# Interface mutations in a minibinder against a DjlA domain-containing protein

The target is the co-chaperone DjlA N-terminal domain-containing protein from unclassified Flavobacteriales.

Target sequence: MEKQTNLSPLHCIFFIFQSFAYTTDGVLAEEEKKMIGNAMFRWTGSDEKQTRTIIQETLTWGQENIKTIKEQVETMISMIEFLKTQESFDLKKREYFLMDIRNIARSDGKFLDAEKKWHDMMSKQLGVEIKISGETDNAIQESLEKVEKRKIGFRR

Starting binder sequence: SPPPPSADDLFDLFDPETFAFFGFGGGPSEEQRRFVRLFTRFMRVVERLEREQGRPLSSEEMKAVLREL

Here is the predicted structure of the unmutated complex.
Amino acid sequence: MEKQTNLSPLHCIFFIFQSFAYTTDGVLAEEEKKMIGNAMFRWTGSDEKQTRTIIQETLTWGQENIKTIKEQVETMISMIEFLKTQESFDLKKREYFLMDIRNIARSDGKFLDAEKKWHDMMSKQLGVEIKISGETDNAIQESLEKVEKRKIGFRR
Amino acid sequence: SPPPPSADDLFDLFDPETFAFFGFGGGPSEEQRRFVRLFTRFMRVVERLEREQGRPLSSEEMKAVLREL
Repeated sequence: MEKQTNLSPLHCIFFIFQSFAYTTDGVLAEEEKKMIGNAMFRWTGSDEKQTRTIIQETLTWGQENIKTIKEQVETMISMIEFLKTQESFDLKKREYFLMDIRNIARSDGKFLDAEKKWHDMMSKQLGVEIKISGETDNAIQESLEKVEKRKIGFRR
Repeated sequence: SPPPPSADDLFDLFDPETFAFFGFGGGPSEEQRRFVRLFTRFMRVVERLEREQGRPLSSEEMKAVLREL
């Protein structure tokens, strides 16, 4: 709890992306790093310097403050809660966040049951499923499909 | 305005060991297997309680579940 007070929303987003990627097997390290880096570049508004700073600061913070597996999971929970309290992390950003989570999860061509469960839990915590009318639900499904299309149609 | 760097360019800017988290690089490890088992158990309990209560758990309730594992 105290360990999060000095981190920005961007640090929390990266921590969750990295922790989520950790739930996959090691075949994905390079591809997942590419997906996470690209996502963070979008989240910083295409600011390469800030992207590097956020990533470096978050990794350093985690090294100093996370000693156990339980602490890692507890920190993910606390960071979701912190993001929920941020006025700037509105419904549209929450949808983009979940889209990026899905994109990262599919980078290895597999979608583990644990990853799906975690995604669904985060969706509930962020109020995406609870606050969504039938009209908004179509928009969420479309966003998830766009992530799938980008994954399948990725160009180099 | 210049075009954004590719994802590949971003990875060229970072040391892979710095990008790795707590020795999670390389192949599967005992720590990674413990994490997956803990994570799976945790999510199973959370889902069951949410069904029983008919509402999502709070952050404090989820932490309480985690503490008992």

All structures and binding changes described here are computational predictions, not experimental observations.

## Helix 3 and its flanking helices

In step 1, T18->I + L66->V is predicted to make the binder superior to the starting design. I18 in helix 2 still meets target L59, and V66 in helix 4 still rests against target K70, V73 and E74. Binder R67 gains a salt bridge to target E74, but neither mutation can be credited alone. This variant becomes the reference, the best design so far, on which further mutations are made.

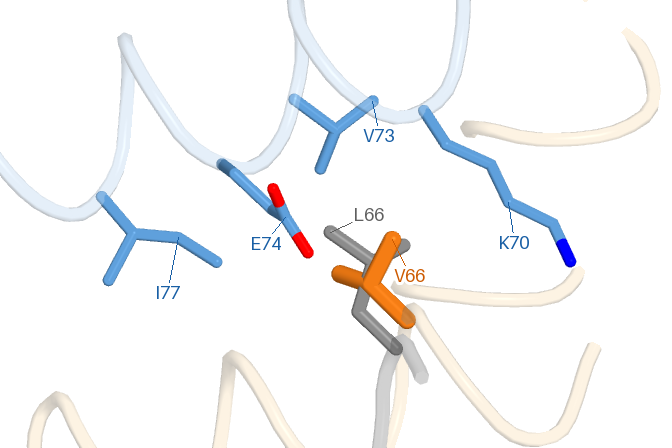
L66->V beside target K70, V73, E74 and I77, with the old side chain gray, the new one orange and target residues blue. Dashes in these pictures mark polar contacts in a single prediction; the text follows the consensus of the predictions, so the two can differ.

In step 2, A7->G + Q32->W + M43->L is, by the model's account, a gain for binding. In helix 3, Q32 only grazes target T23, whereas W32 lies against target Y22, T23, D25 and G26 and hydrogen-bonds to the backbone of T23 and T24. A broad indole plausibly suits this loop. However, L43 also adds target A114, G7 gives up target K34 and the binder shifts, so the cause is not isolated. All three mutations are kept.

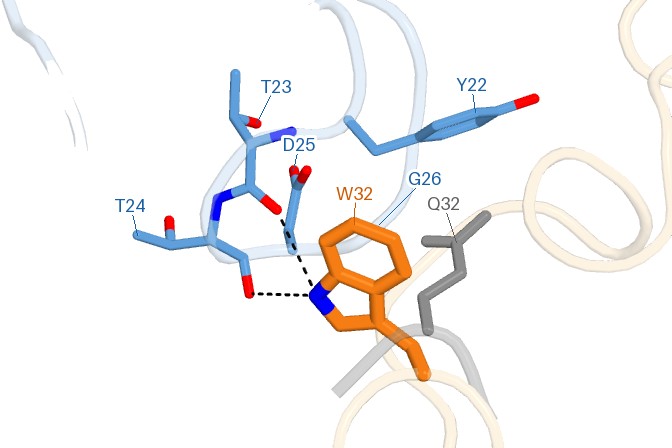
Q32->W with target Y22, T23, T24, D25 and G26.

Put simply, E31->F in step 3 is expected to make the binder stick more tightly. The helix 3 glutamate hardly reaches target I69, while the phenylalanine covers both T68 and I69 in an adjusted pose. A ring probably complements this nonpolar surface better than a carboxylate does. F31 enters the reference.

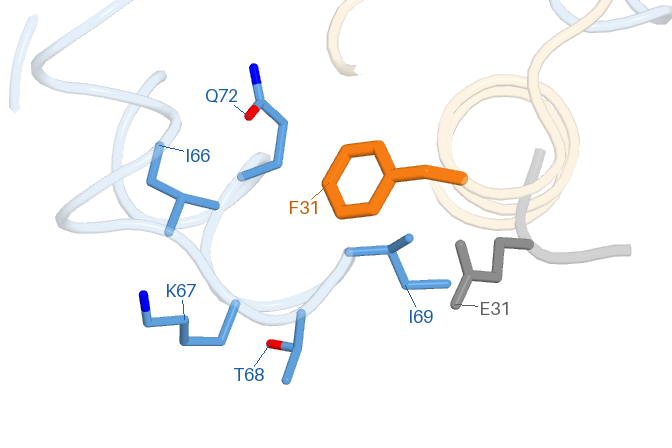
E31->F with target I66, K67, T68, I69 and Q72.

## Aromatic positions and their surroundings

Step 4 evaluates F19->L, which neither helps nor hurts predicted binding. The ring in helix 2 touches target L59, and leucine has no lasting partner, suggesting that this contact is dispensable. The reference is unchanged.

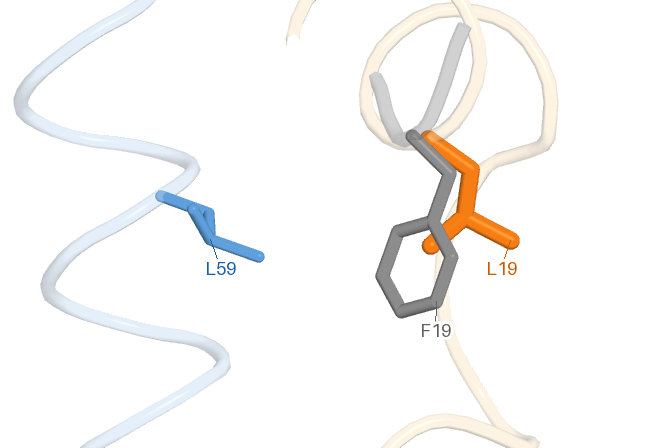
F19->L with target L59.

Step 5 considers F11->L + F21->L + F42->L, and modelled affinity falls far below that of the reference. In helix 1, L11 loses target K33 and I55. In helix 3, L42 only skims target V73 and I77, where F42 engages these and M121. L21 retains target Q63. The smaller side chains at 11 and 42 may underfill their sites, and the set is discarded.

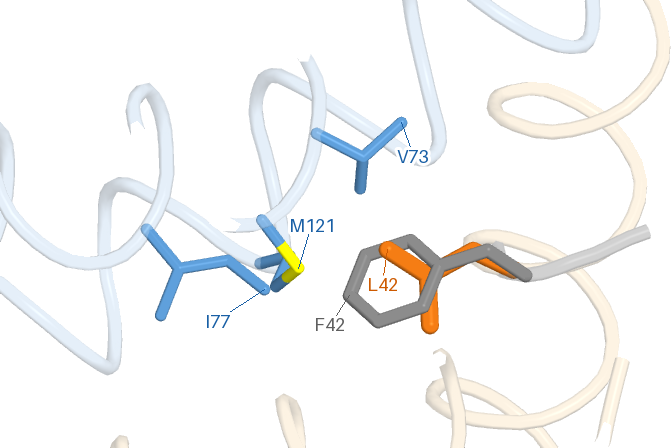
F42->L with target V73, I77 and M121.

In step 6, G23->V + E47->F yields a predicted binder inferior to the reference and is not kept. F47 in helix 3 spreads over target K117, D120 and M121 but forfeits the salt bridge to K117. V23 loses the glycine's marginal contact with target Y22 and L28. Either the missing charge or a stiffer binder loop could be responsible.

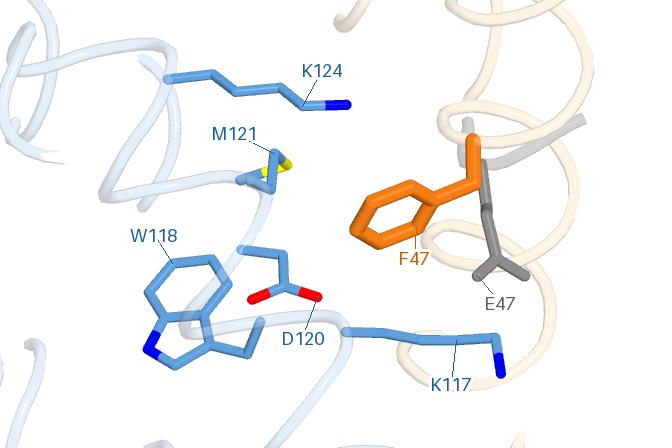
E47->F with target K117, W118, D120, M121 and K124.

In step 7, P5->Q + F35->M + L69->D amounts to a large loss for computed binding. F35 in helix 3 nestles among target S19, I69, Q72, V73 and M76, of which methionine retains only I69, probably leaving the site poorly filled. Q5 also releases target F41, and binder D69 lacks the backbone hydrogen bond to target K70. None is carried forward.

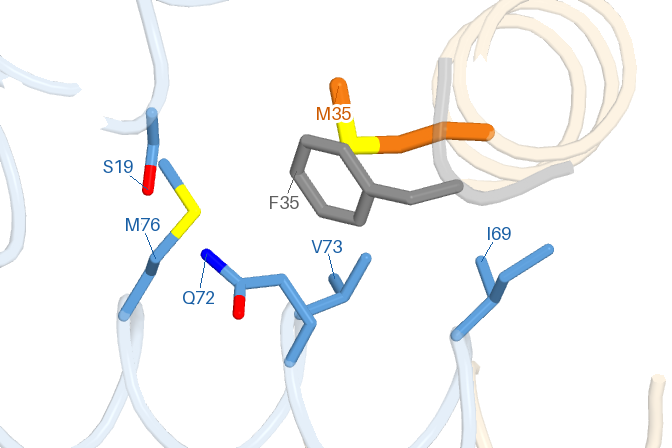
F35->M with target S19, I69, Q72, V73 and M76.

With F31->V + E47->D + S59->Y in step 8, the binder is expected to stick less tightly, so the reference stands. Y59 in helix 4 extends beyond target E81 to M1, I77 and S78. However, V31 surrenders most of the packing against target T68 and I69, and the shorter D47 misses the salt bridge to target K117. These losses may outweigh the added surface.

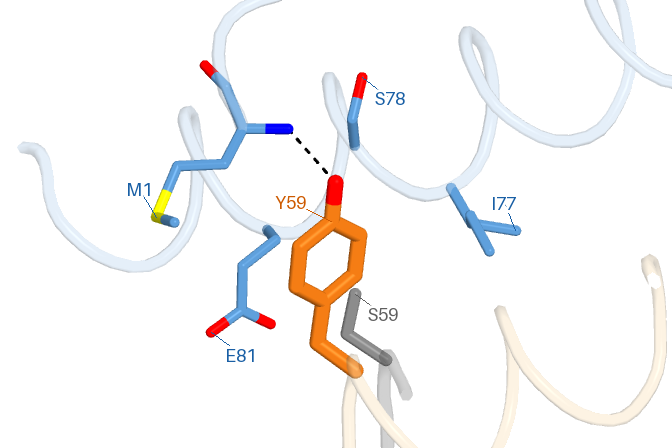
S59->Y with target M1, I77, S78 and E81.

Step 9 assesses R34->Y + F35->M + F39->Y + M62->I, which severely hurts predicted binding and is dropped. In the reference, binder R34 and F35 meet target I69, F39 lies against target V73, M76 and W118, and M62 meets target I77, M121 and Q125. The variant cannot be placed reliably, so disruption of this largely hydrophobic face is only an inference.

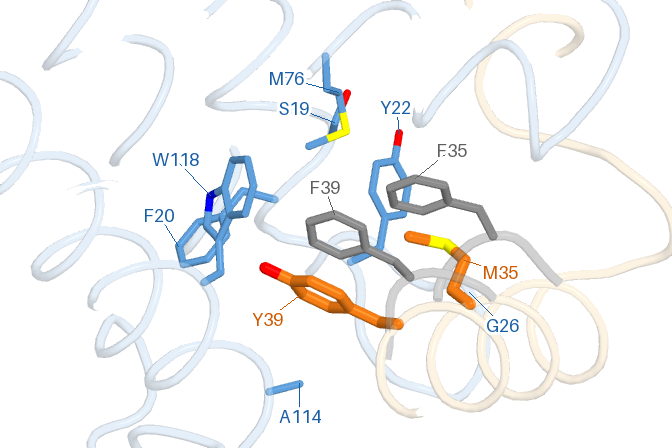
F39->Y and F35->M laid onto the earlier design's pose, with target residues including S19, M76, A114 and W118.

For L10->I + L13->A + F31->Y + F42->M in step 10, modelled affinity is lowered, and the reference is retained. I10 in helix 1 exchanges target G37 and E48 for R52, which loop residue A13 now scarcely reaches. Y31 loses target T68 but hydrogen-bonds to target Q72. M42, like leucine earlier, only brushes target V73 and I77, a plausible but unisolated cause.

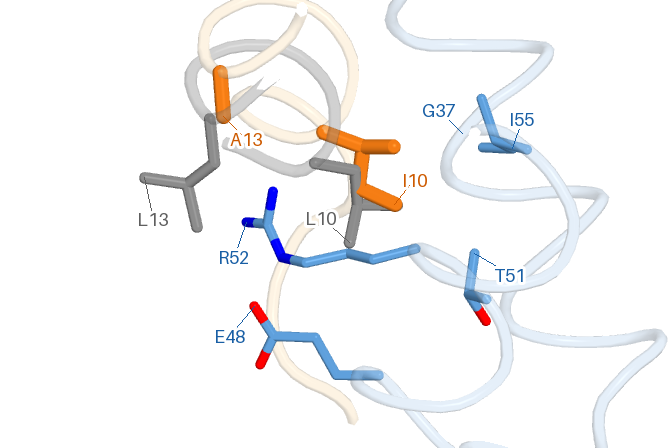
L10->I and L13->A with target G37, E48, T51, R52 and I55.

In step 11, I18->E + E47->Y leaves predicted binding on par with the reference and is not adopted. E18 replaces faint contacts to target Q56 and L59 with a salt bridge to R52. Y47 stays against target K117 without pairing with its charge, so the two changes may offset each other.

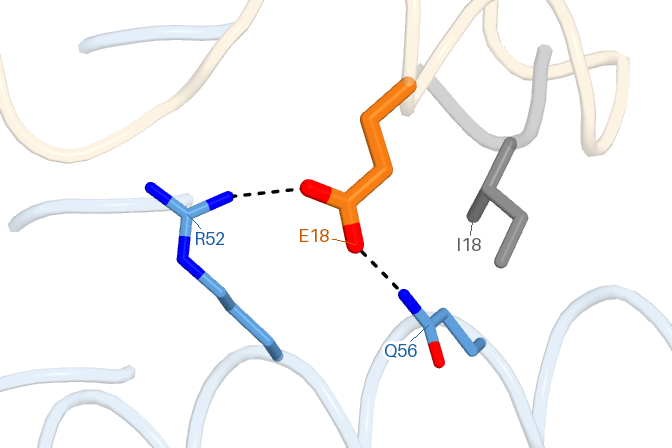
I18->E with target R52 and Q56, the old binder laid onto the new pose.

In step 12, P4->M + F42->I registers as a loss for computed binding and is set aside. M4, in the binder's N-terminal loop, newly reaches target F41. I42 keeps target V73 but trades I77 and M121 for W118, suggesting that a branched aliphatic group cannot span the site as the ring does.

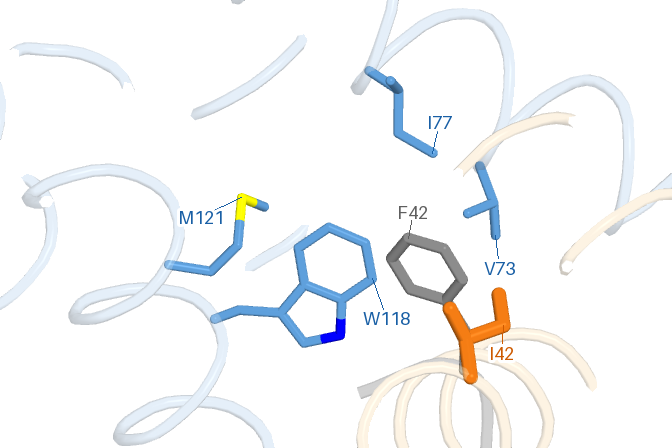
F42->I with target V73, I77, W118 and M121.

## Helices 1 and 2, with positions in helices 3 and 4

With F22->P in step 13, the binder is expected to stick about as before, and the reference stays. F22 in helix 2 contacts target L59, G62 and Q63 and makes a backbone hydrogen bond to target Y22, all of which proline loses. The binder repositions, and new contacts, such as binder F11 with target K34 and binder F14 with target K33, may compensate.

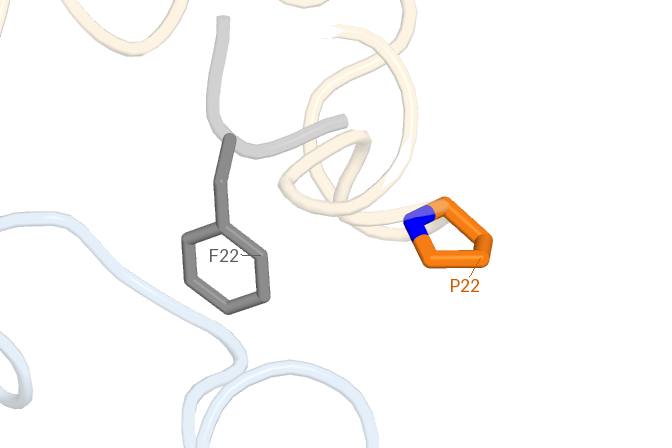
F22->P with the old binder laid onto the new pose and no target residue near enough to draw.

Step 14 evaluates P5->R + D8->A + F19->A + S59->A, which helps predicted binding. A8 in helix 1 touches target K33 as well as K34, and A59 keeps target E81. R5 loses target F41, which binder P3 picks up, and A19 loses target L59. Binder F11 gains target F14 and I36, so helix 1 may seat better, although no single mutation can be credited. All four join the reference.

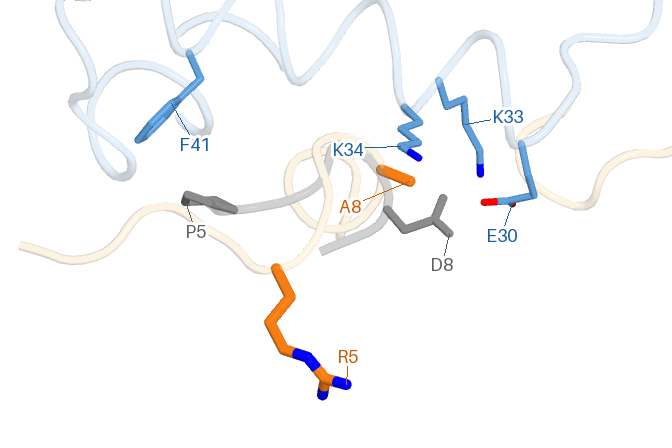
D8->A and P5->R with target E30, K33, K34 and F41.

Step 15 considers D12->E + F22->R, and modelled affinity is lowered. In this reference, F22 lies against target Q18 and L59 and keeps its backbone hydrogen bond to target Y22, whereas arginine merely grazes target Q63. Loop residue E12 loses a slight contact with target R52. Lost packing at binder position 22 seems the likelier cause, and the pair is rejected.

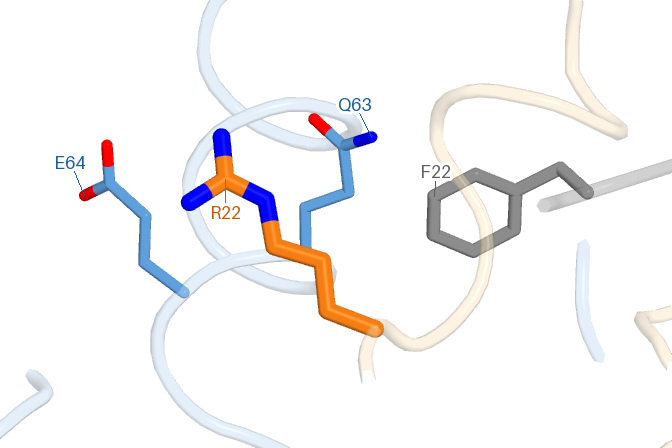
F22->R with target Q63 and E64, the old binder laid onto the new pose.

In step 16, S6->A + F42->R + K63->R is predicted to make the binder far inferior to the reference and is discarded. No dependable pose emerges. Placing a charge where F42 meets target V73, I77 and M121 is probably costly. The hydrogen bond from binder K63 to target S78 may also be affected, while S6 has only glancing contact with target K34 and N38 to lose.

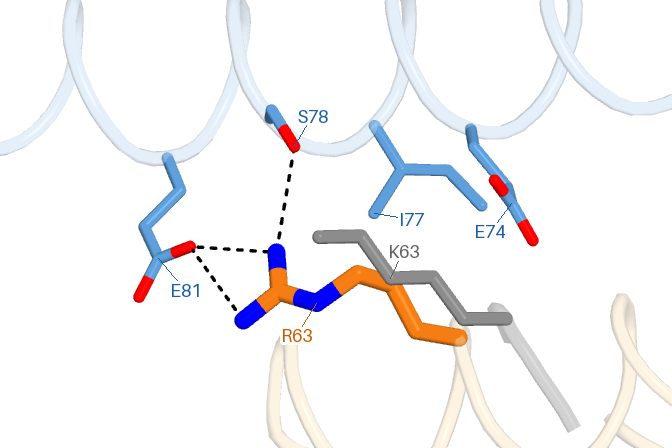
K63->R with target E74, I77, S78 and E81.

In step 17, F22->V is a loss for computed binding and is not retained. Valine gives up target Q18 and L59 and hardly reaches Y22, and binder F24 loses its backbone hydrogen bond to target K33. The ring appears useful here, yet proline is tolerated in step 13. That variant's shifted pose, or the F19 it still carries, may account for the difference.

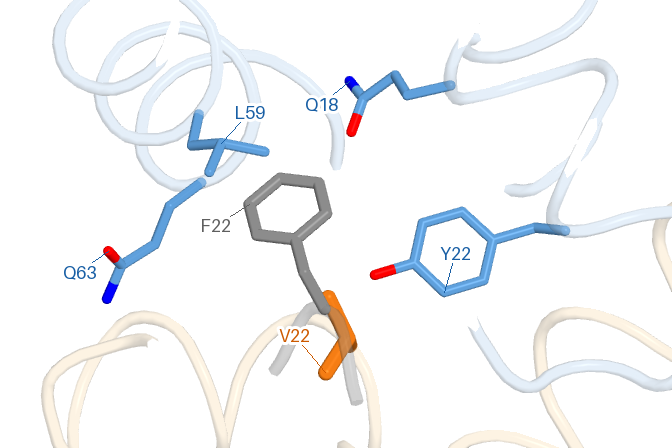
F22->V with target Q18, Y22, L59 and Q63.

With F11->I + D12->S + G26->K + V36->L in step 18, the binder is expected to stick less tightly, and the reference stands. I11 keeps target K33 and adds G37 but loses F14, I36 and I55. In helix 3, L36 keeps target T24 but loses Y22 and T23. Loop residues S12 and K26 lose already weak contacts. Reduced packing at binder positions 11 and 36 is a reasonable explanation.

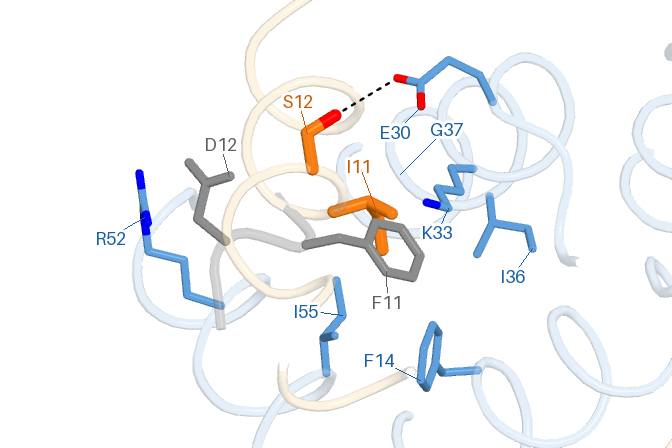
F11->I and D12->S with target residues including F14, K33, I36, G37, R52 and I55.

## The complete interface

The best design is that of step 14, with predicted binding far better than at the start. It carries P5->R + A7->G + D8->A + T18->I + F19->A + E31->F + Q32->W + M43->L + S59->A + L66->V.

Final binder sequence: SPPPRSGADLFDLFDPEIAAFFGFGGGPSEFWRRFVRLFTRFLRVVERLEREQGRPLSAEEMKAVVREL

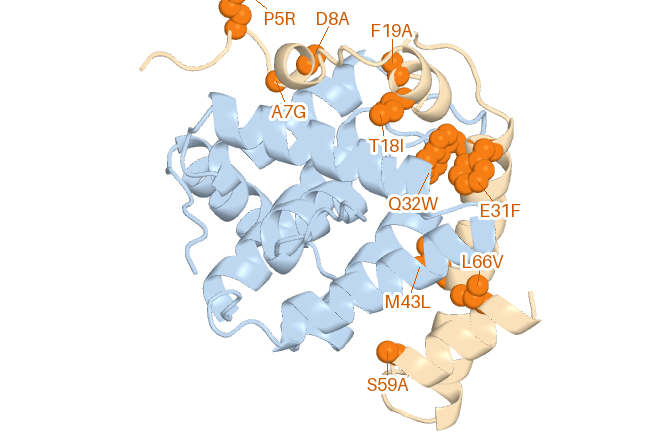
The final complex, with the target pale blue, the binder pale orange and side chains that differ from the start as orange spheres.

The predictions favor an aromatic face on binder helix 3: F31 on target T68 and I69, W32 against the target loop around Y22 and G26, and F35, F39 and F42 along the surface formed by target V73, M76, I77, W118 and M121. Only the benefit of F31 is isolated, and support for the others comes from combined mutations. Beside this face, glutamate at binder position 47 appears suited to pairing with target K117.

Elsewhere, the predictions favor binder F11 against target F14, I36 and I55 and, in the final background, F22 against target Q18 and L59. Alanine suffices at binder positions 8, 19 and 59. They disfavor variants that replace the rings at 11, 35 or 42 with aliphatic side chains or put a charge at 42, as well as those that add peripheral contacts while giving up established packing.